# Minibinder mutations against Chloroflexota Cmr5

Target, the CRISPR type III-B/RAMP module-associated protein Cmr5 from Chloroflexota: MNPEQNLDYLAAKHAQKTVEAGLDENLITKTLGVLQENGVYACFLYLMANNSSTAVDQILDMLKEKAFGFNPPPRTDTDATDTDALEFATYITADLQRLLLAKECLEQMLIYARYGAKAADKQ

Starting design, a 91-residue minibinder: GLSLDEQFIVVANKALAATTLEEFEAIYKELHAIGIKMFKEFLKIKKAVQEASGEDYEEGKKKMDKTLAKSLKAFGLEQDIINKWRELQAQ

This is the structural model for those sequences.
Amino acid sequence: MNPEQNLDYLAAKHAQKTVEAGLDENLITKTLGVLQENGVYACFLYLMANNSSTAVDQILDMLKEKAFGFNPPPRTDTDATDTDALEFATYITADLQRLLLAKECLEQMLIYARYGAKAADKQ
Amino acid sequence: GLSLDEQFIVVANKALAATTLEEFEAIYKELHAIGIKMFKEFLKIKKAVQEASGEDYEEGKKKMDKTLAKSLKAFGLEQDIINKWRELQAQ
């Protein structure tokens, strides 16, 4: 498989996990809207503001896949207002190439998850 | 110096006028920094709200919501700049 097919496969894989973790269509749809209008970093902060730790975890699980090649530096920031998720988000969004890759894959993951959540709601 | 709100207005005006790759890159970096600072302020207010009650809770909640909205607005403009940046690079 070429790298593009691997990333599309990973988006679909993690979309399935997101639906299985219980995220409903409404949350997924709102999250996708924030991602599309406000970007990757805003997506993390939106979910944290809504106490949606499961959604944050699913997104992090995808973005930490080896296929992305992300290698964040060890945490050295002692700012008490930061979290591990925000440090990872900062790492991803500090570089335009990482940001664009993350946005494309996350957008695809949420689109697939929306379809999956909609199908689950019919049952 | 300038407050975060004033910094945002200055950068937003630059974003409206920007047409070059160099301008887009500089504005992206400025907006990202402003958005992060606003979000960190949101986190401080959120923590204080969690420890508050009564009128302090209600006032803090309003301030928290306003600060989150400001951060999202900064990242929204950043996304607009990213889109323009990608489009210009593709020509």
């Amino acid at each position: 498989m070429n790298p593009e097919q691997n990333l599309d496969y990973l988006a679909a894989k993690h979309a399935q996990k997101t639906v299985e973790a219980g995220l409903d269509e409404n949350l997924i749809t709102k999250t996708l809207g924030v991602l599309q209008e406000n970007g990757v970093y805003a997506c993390f902060l939106y979910l944290m503001a809504n106490n949606s730790s499961t959604a944050v975890d699913q997104i992090l699980d995808m973005l930490k896949e080896k296929a992305f090649g992300f290698n964040p530096p060890p945490r050295t920031d002692t700012d008490a207002t930061d979290t591990d998720a925000l440090e990872f988000a900062t790492y991803i969004t500090a570089d335009l190439q990482r940001l664009l890759l993350a946005k494309e894959c996350l957008e695809q993951m949420l689109i697939y998850a929306r379809y999956g959540a909609k199908a689950a709601d019919k049952q | 110096g300038l407050s975060l709100d004033e910094q945002f207005i200055v950068v937003a005006n630059k974003a409206l006028a920007a047409t070059t790759l160099e301008e887009f890159e500089a504005i992206y970096k400025e907006l990202h920094a402003i958005g992060i600072k606003m979000f960190k302020e949101f986190l401080k207010i959120k923590k204080a709200v969690q420890e508050a009650s009564g009128e302090d809770y209600e006032e803090g909640k309003k301030k928290m919501d306003k600060t989150l909205a400001k951060s999202l607005k900064a990242f929204g403009l950043e996304q607009d700049i990213i889109n323009k940046w990608r489009e210009l690079q593709a020509q």

The target site was mostly helical, with hydrophobic residues such as Tyr41, Leu45, Leu86 and Leu96 alongside polar Asn38, Asn51, Asp82 and Thr93. The binder faced it with helices 2 and 3. All structures and outcomes here were computed, not measured. Each mutant was made from the running best, initially the starting design.

Mutant 1 combined Ile9→Ala, Phe39→Leu, Leu72→Ile and Trp85→Tyr. Ile9 had no steady contact. Phe39 had packed on target Leu45 and Leu86, Trp85 on target Leu96, and Leu72 on target Ala42, with a backbone hydrogen bond to target Asn38. With these mutations, binding was expected to decrease. No reliable pose emerged, so the cause could not be traced.

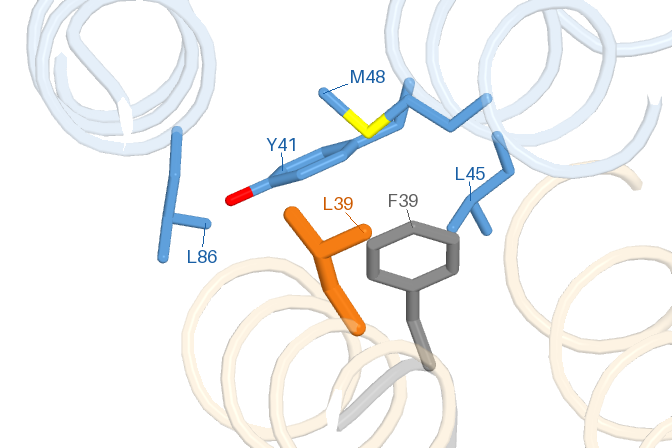
Phe39→Leu near target Tyr41, Leu45, Met48 and Leu86, with the old side chain gray, the new one orange and target residues blue. Only one of the repeated predictions is pictured each time, with dashes for its possible hydrogen bonds; the text counts only contacts that most of the models share.

Mutant 2 carried Phe39→Leu, Lys40→Tyr, Leu43→Phe and Gln79→Asn. Besides Phe39's leucine contacts, Leu43 had grazed target Leu86 and Gln79 had rested on target Glu37, Asn38 and Lys103; Lys40 had no steady partner. Swapped into the running best, the set impaired predicted binding. Its placement was uncertain, and no single mutation could be blamed.

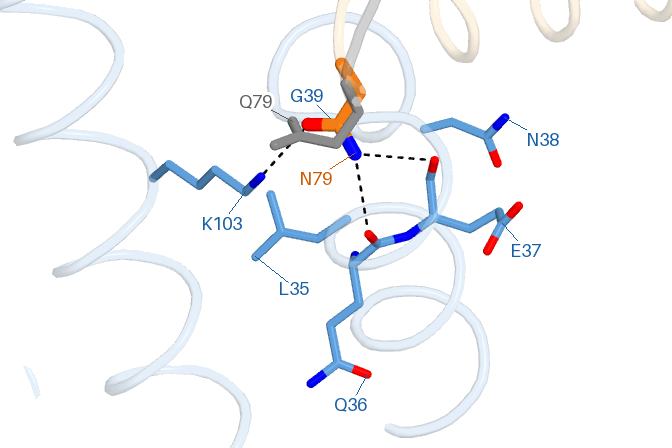
Gln79→Asn near target Glu37, Asn38 and Lys103.

Mutant 3 was Ile36→Leu, at a helix 2 position that lay against target Tyr41. With it, the binder was predicted to bind about as before. Leucine kept the contact, suggesting that either branching pattern suited the ring. The starting design remained the running best.

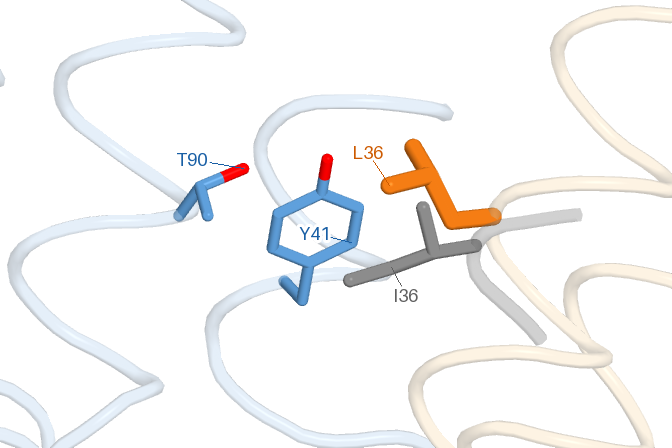
Ile36→Leu near target Tyr41 and Thr90.

Mutant 4 was Leu43→Lys, replacing the helix 2 residue that brushed target Leu86. Binding was expected to fall relative to the running best. The pose was unreliable, but a long, charged side chain may have been a poor neighbor for that leucine.

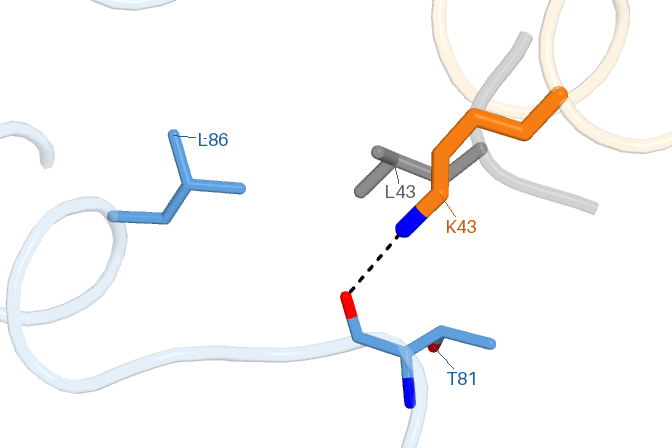
Leu43→Lys near target Thr81 and Leu86.

Mutant 5 combined Tyr28→Phe, Leu43→Arg, Phe75→Leu and Gln79→Leu. Tyr28 had hydrogen-bonded to the backbone of target Thr93 and packed on target Leu99, while Phe75 had covered target Tyr41, Ala42 and Leu45. Leu43 and Gln79 had sat as in mutant 2. The swaps severely impaired predicted binding and left no trustworthy pose. Losing Tyr28's hydroxyl, removing Phe75's ring and placing charge at 43 were all plausible contributors.

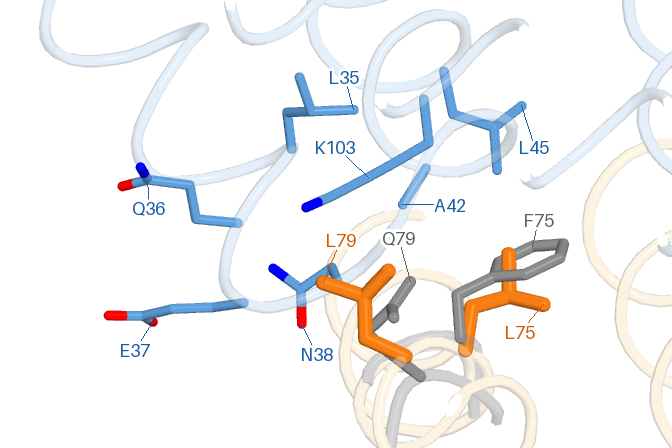
Gln79→Leu and Phe75→Leu near target Glu37, Asn38, Ala42, Leu45 and Lys103.

Mutant 6 changed helix 3 with Leu72→Ser, Phe75→His, Trp85→Leu and Arg86→Leu. The first three had covered target Tyr41, Ala42, Leu45 and Leu96 between them; Arg86 had packed on target Leu100 and formed a salt bridge with target Glu104. This binder was predicted to bind more loosely. Its position was doubtful, though smaller or more polar side chains probably covered the hydrophobic surface less well.

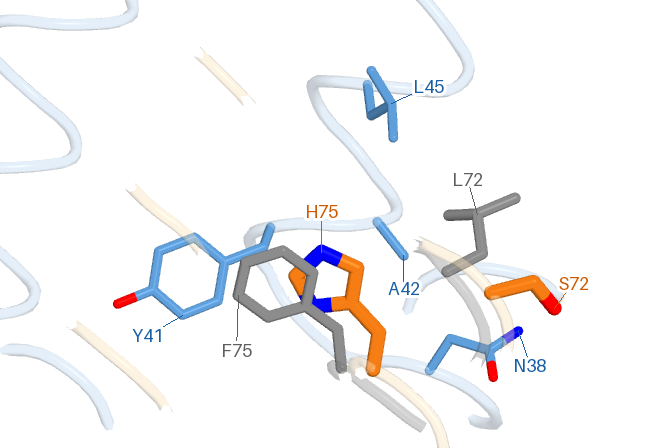
Phe75→His and Leu72→Ser near target Asn38, Tyr41, Ala42 and Leu45.

Mutant 7 paired Leu43→Val with Arg86→Gln, altering the light contact with target Leu86 and the residue that reached target Leu100 and Glu104. Binding was expected to increase, and this became the running best. Val43 packed on target Asp82, Gln86 kept Leu100 without the salt bridge, and binder Ile82 gained target Leu96. Shorter side chains may have let the helices settle better, though neither mutation was tested alone.

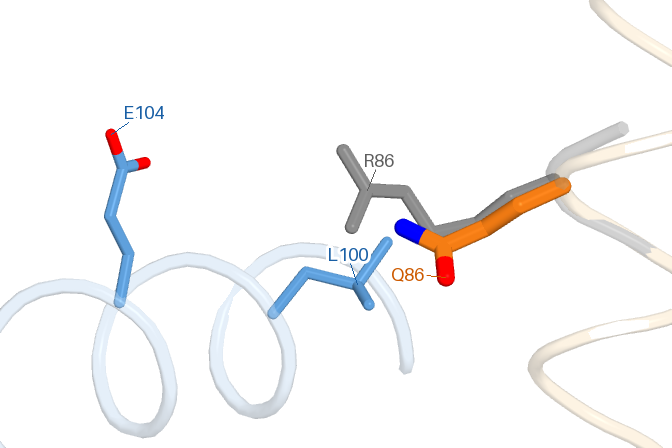
Arg86→Gln near target Leu100 and Glu104.

Mutant 8 was Ser71→Tyr, where the small helix 3 serine had scarcely reached target Leu45. Swapped in, it greatly boosted predicted binding and was carried forward. Tyr71 packed on Leu45, probably covering hydrophobic surface that serine could not. Nearby contacts shifted too: binder His32 traded target Tyr41 for Ala94, binder Phe39 gained target Ala85 and Ala89, and binder Leu68 and Leu72 lost target Ala49 and Leu45, respectively.

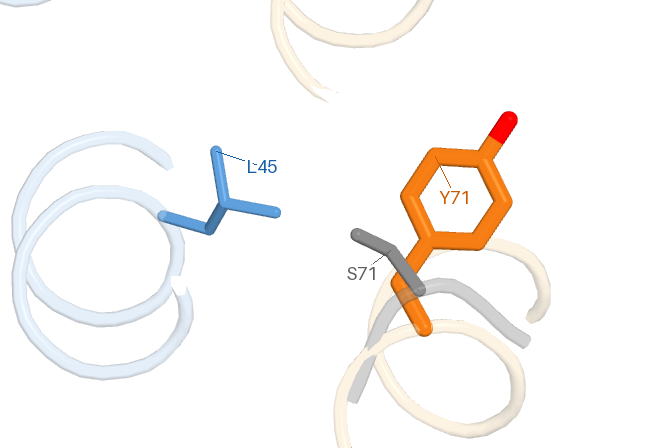
Ser71→Tyr beside target Leu45.

Mutant 9 carried Phe24→Leu, Tyr28→Val, Gln50→Arg and Tyr71→Phe. Phe24 and Tyr28 had packed on target Leu96, with Tyr28 also touching target Thr93 and bonding to its backbone. Gln50 had skimmed target Asp82, and Tyr71 had covered target Leu45. The mutant was predicted to bind more loosely. Leu24 and Val28 still met Leu96, and Phe71 met Leu45, but Arg50 found no steady partner. Val28 lost both links to Thr93, a plausible but unisolated cause.

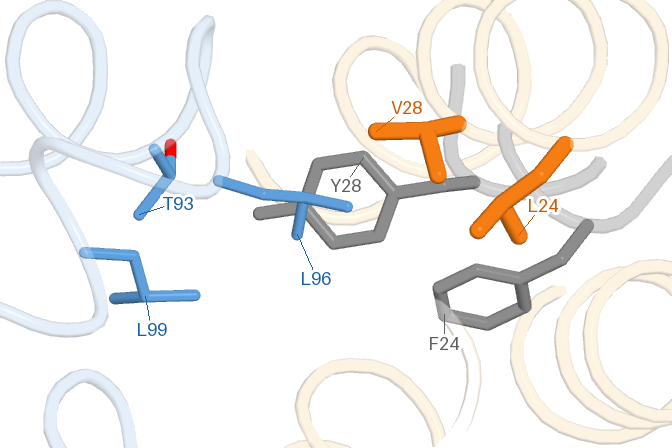
Tyr28→Val and Phe24→Leu near target Thr93, Leu96 and Leu99.

Mutant 10 combined Lys14→Glu, Ala33→Pro, Phe39→Leu and Gly76→Ser. Lys14 and Ala33 had no steady contacts, and Gly76 had grazed target Glu37 and Asn38. Phe39 had by then spread across target Tyr41, Phe44, Leu45, Met48, Ala85, Leu86 and Ala89. Binding was expected to increase, making this the running best. Leu39 kept Leu45, Met48 and Leu86, while the other new residues added no contacts. Binder Tyr28 and Lys46 gained hydrogen bonds to target Tyr41 and Asn51, respectively. The smaller leucine might have made room, but it also appeared in mutants 1 and 2, so its value may have depended on its company.

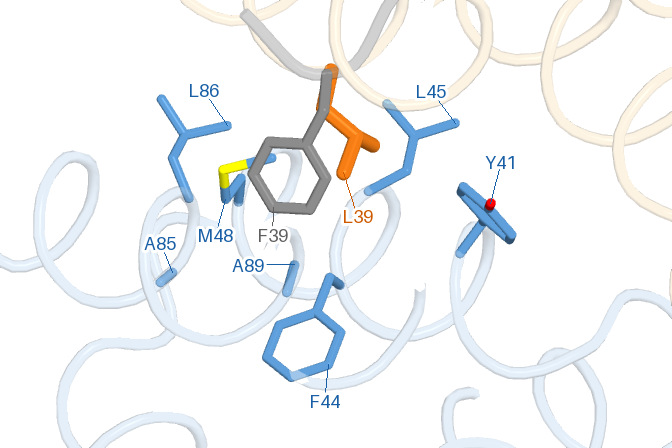
Phe39→Leu among target Tyr41, Phe44, Leu45, Met48, Ala85, Leu86 and Ala89.

Mutant 11 paired Tyr71→Phe with Phe75→Ile. Both old rings had lain on target Leu45, and Phe75 also on target Tyr41 and Ala42. The pair impaired predicted binding. Ile75 kept those partners, but Phe71 hardly reached Leu45, and binder Leu72 lost its packing and backbone hydrogen bond with target Asn38. The original rings probably seated helix 3 better.

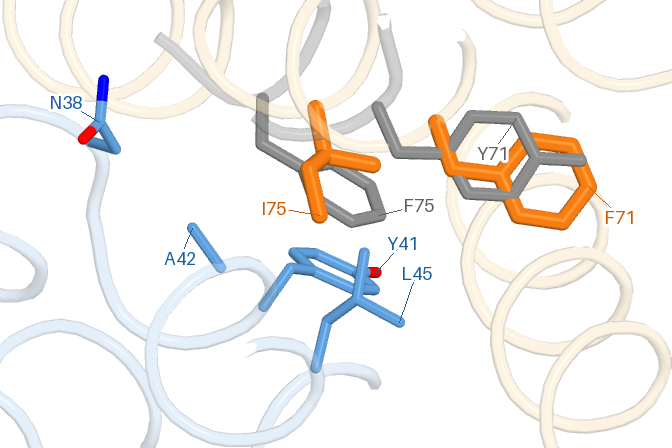
Phe75→Ile and Tyr71→Phe near target Asn38, Tyr41, Ala42 and Leu45.

Mutant 12 carried Phe8→Tyr, Lys37→Glu, Glu41→Ala and Trp85→Tyr. Only Trp85 had made steady contact, on target Leu96 and Gln97. The binder was predicted to bind much as before, and the set was not kept. Tyr85 retained both partners and hydrogen-bonded to Gln97, while Tyr8 just brushed target Tyr41. Either aromatic side chain seemed adequate at 85.

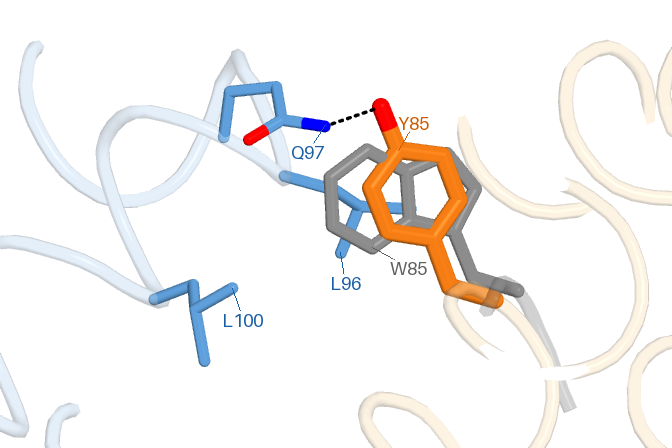
Trp85→Tyr near target Leu96, Gln97 and Leu100.

Mutant 13 was Lys46→Trp in helix 2. The lysine had hydrogen-bonded to target Asn51 and the backbone of target Met48, and formed a salt bridge with target Asp82. Binding was expected to decrease. Tryptophan kept the hydrogen bonds but lost the salt bridge, and binder Val43 came away from target Asp82 and Leu86. Lost charge and added bulk were both likely costs.

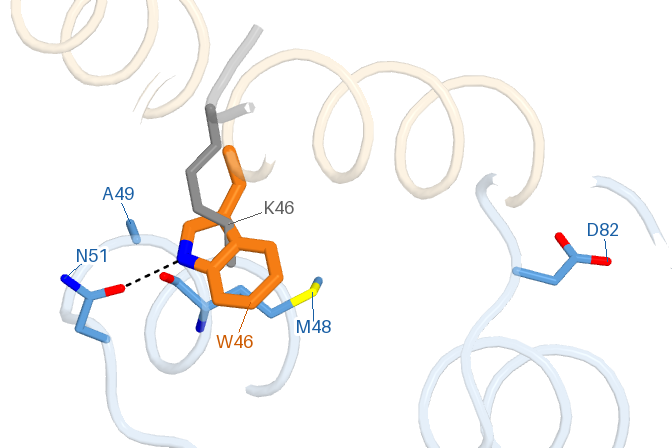
Lys46→Trp near target Met48, Ala49, Asn51 and Asp82.

Mutant 14 was Lys40→Gly, removing a helix 2 side chain that had rested on target Leu86. The swap left predicted binding essentially unaltered and was not kept. Gly40 only grazed Leu86, and binder Val43 lost that contact, suggesting that this packing contributed little.

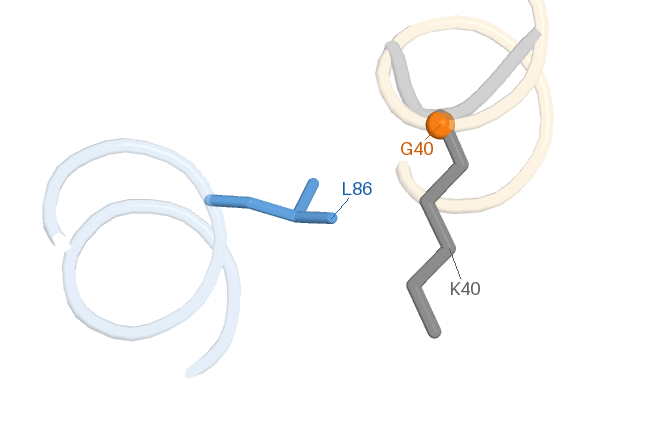
Lys40→Gly beside target Leu86.

Mutant 15 was Gln50→Thr, at a helix 2 residue that had hydrogen-bonded to target Asn51. The binder was predicted to bind about as tightly, and the running best stood. Threonine made no steady contact; the lost bond was perhaps exposed enough for water to replace it.

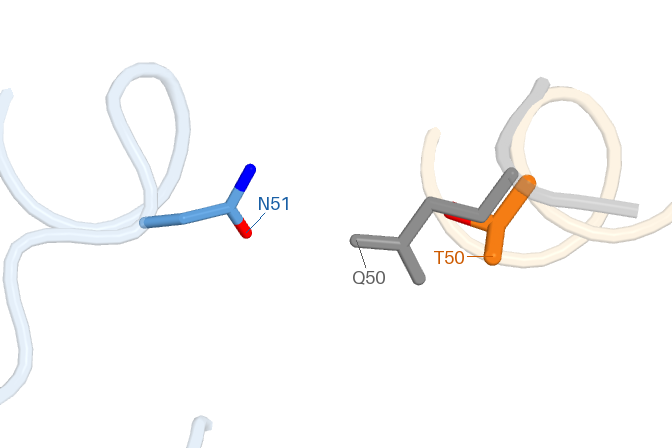
Gln50→Thr beside target Asn51.

Mutant 16 was Ser76→Thr in helix 3, where serine had lightly touched target Glu37 and Asn38. Binding was expected to stay level, and the mutation was not kept. Thr76 packed on Asn38 while binder Leu72 stopped doing so, apparently an even trade.

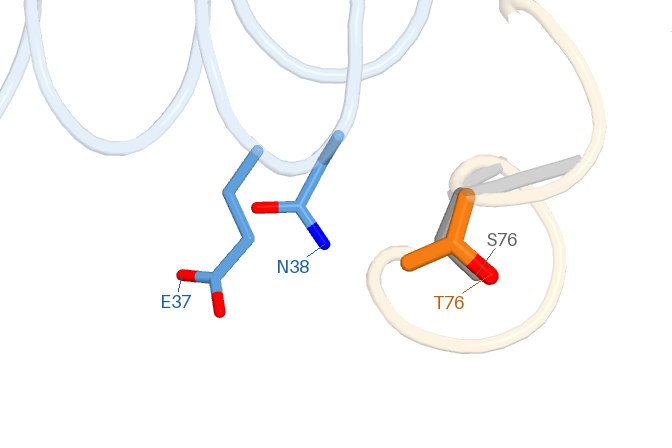
Ser76→Thr near target Glu37 and Asn38.

The overall best was mutant 10, with a confidently modelled interface and far better predicted binding than the start. It carried Lys14→Glu, Ala33→Pro, Phe39→Leu, Leu43→Val, Ser71→Tyr, Gly76→Ser and Arg86→Gln.

Final design: GLSLDEQFIVVANEALAATTLEEFEAIYKELHPIGIKMLKEFVKIKKAVQEASGEDYEEGKKKMDKTLAKYLKAFSLEQDIINKWQELQAQ

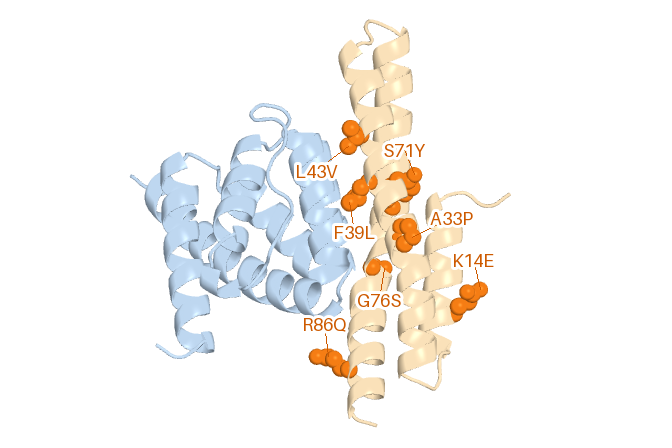
The final complex, with the target pale blue, the binder pale orange and side chains that differ from the start shown as orange spheres.

Against this target, the predictions favored hydrophobic cover around target Leu45, supplied by binder Leu39, Phe42, Leu68, Tyr71, Leu72 and Phe75. Tyrosine in place of serine at 71 gave the clearest single gain. Another patch, target Leu96 and Leu99, was covered by binder Phe24, Tyr28, Ile81, Ile82 and Trp85, with tyrosine an apparent alternative at 85.

Among polar contacts, the predictions favored lysine at binder position 46, facing target Asp82 and Asn51, and a small nonpolar neighbor at 43. The best design also hydrogen-bonded binder Tyr28 and His32 to target Thr93, binder Glu78 to the backbone of target Val40 and Tyr41, and binder Gln79 to target Lys103, though none of these was tested alone. Binder positions 36, 40, 50 and 76 tolerated the single substitutions tried. The predictions argued against lysine at 43 and tryptophan at 46 and, on the weaker evidence of combined mutations, against replacing Tyr28, Tyr71 or Phe75.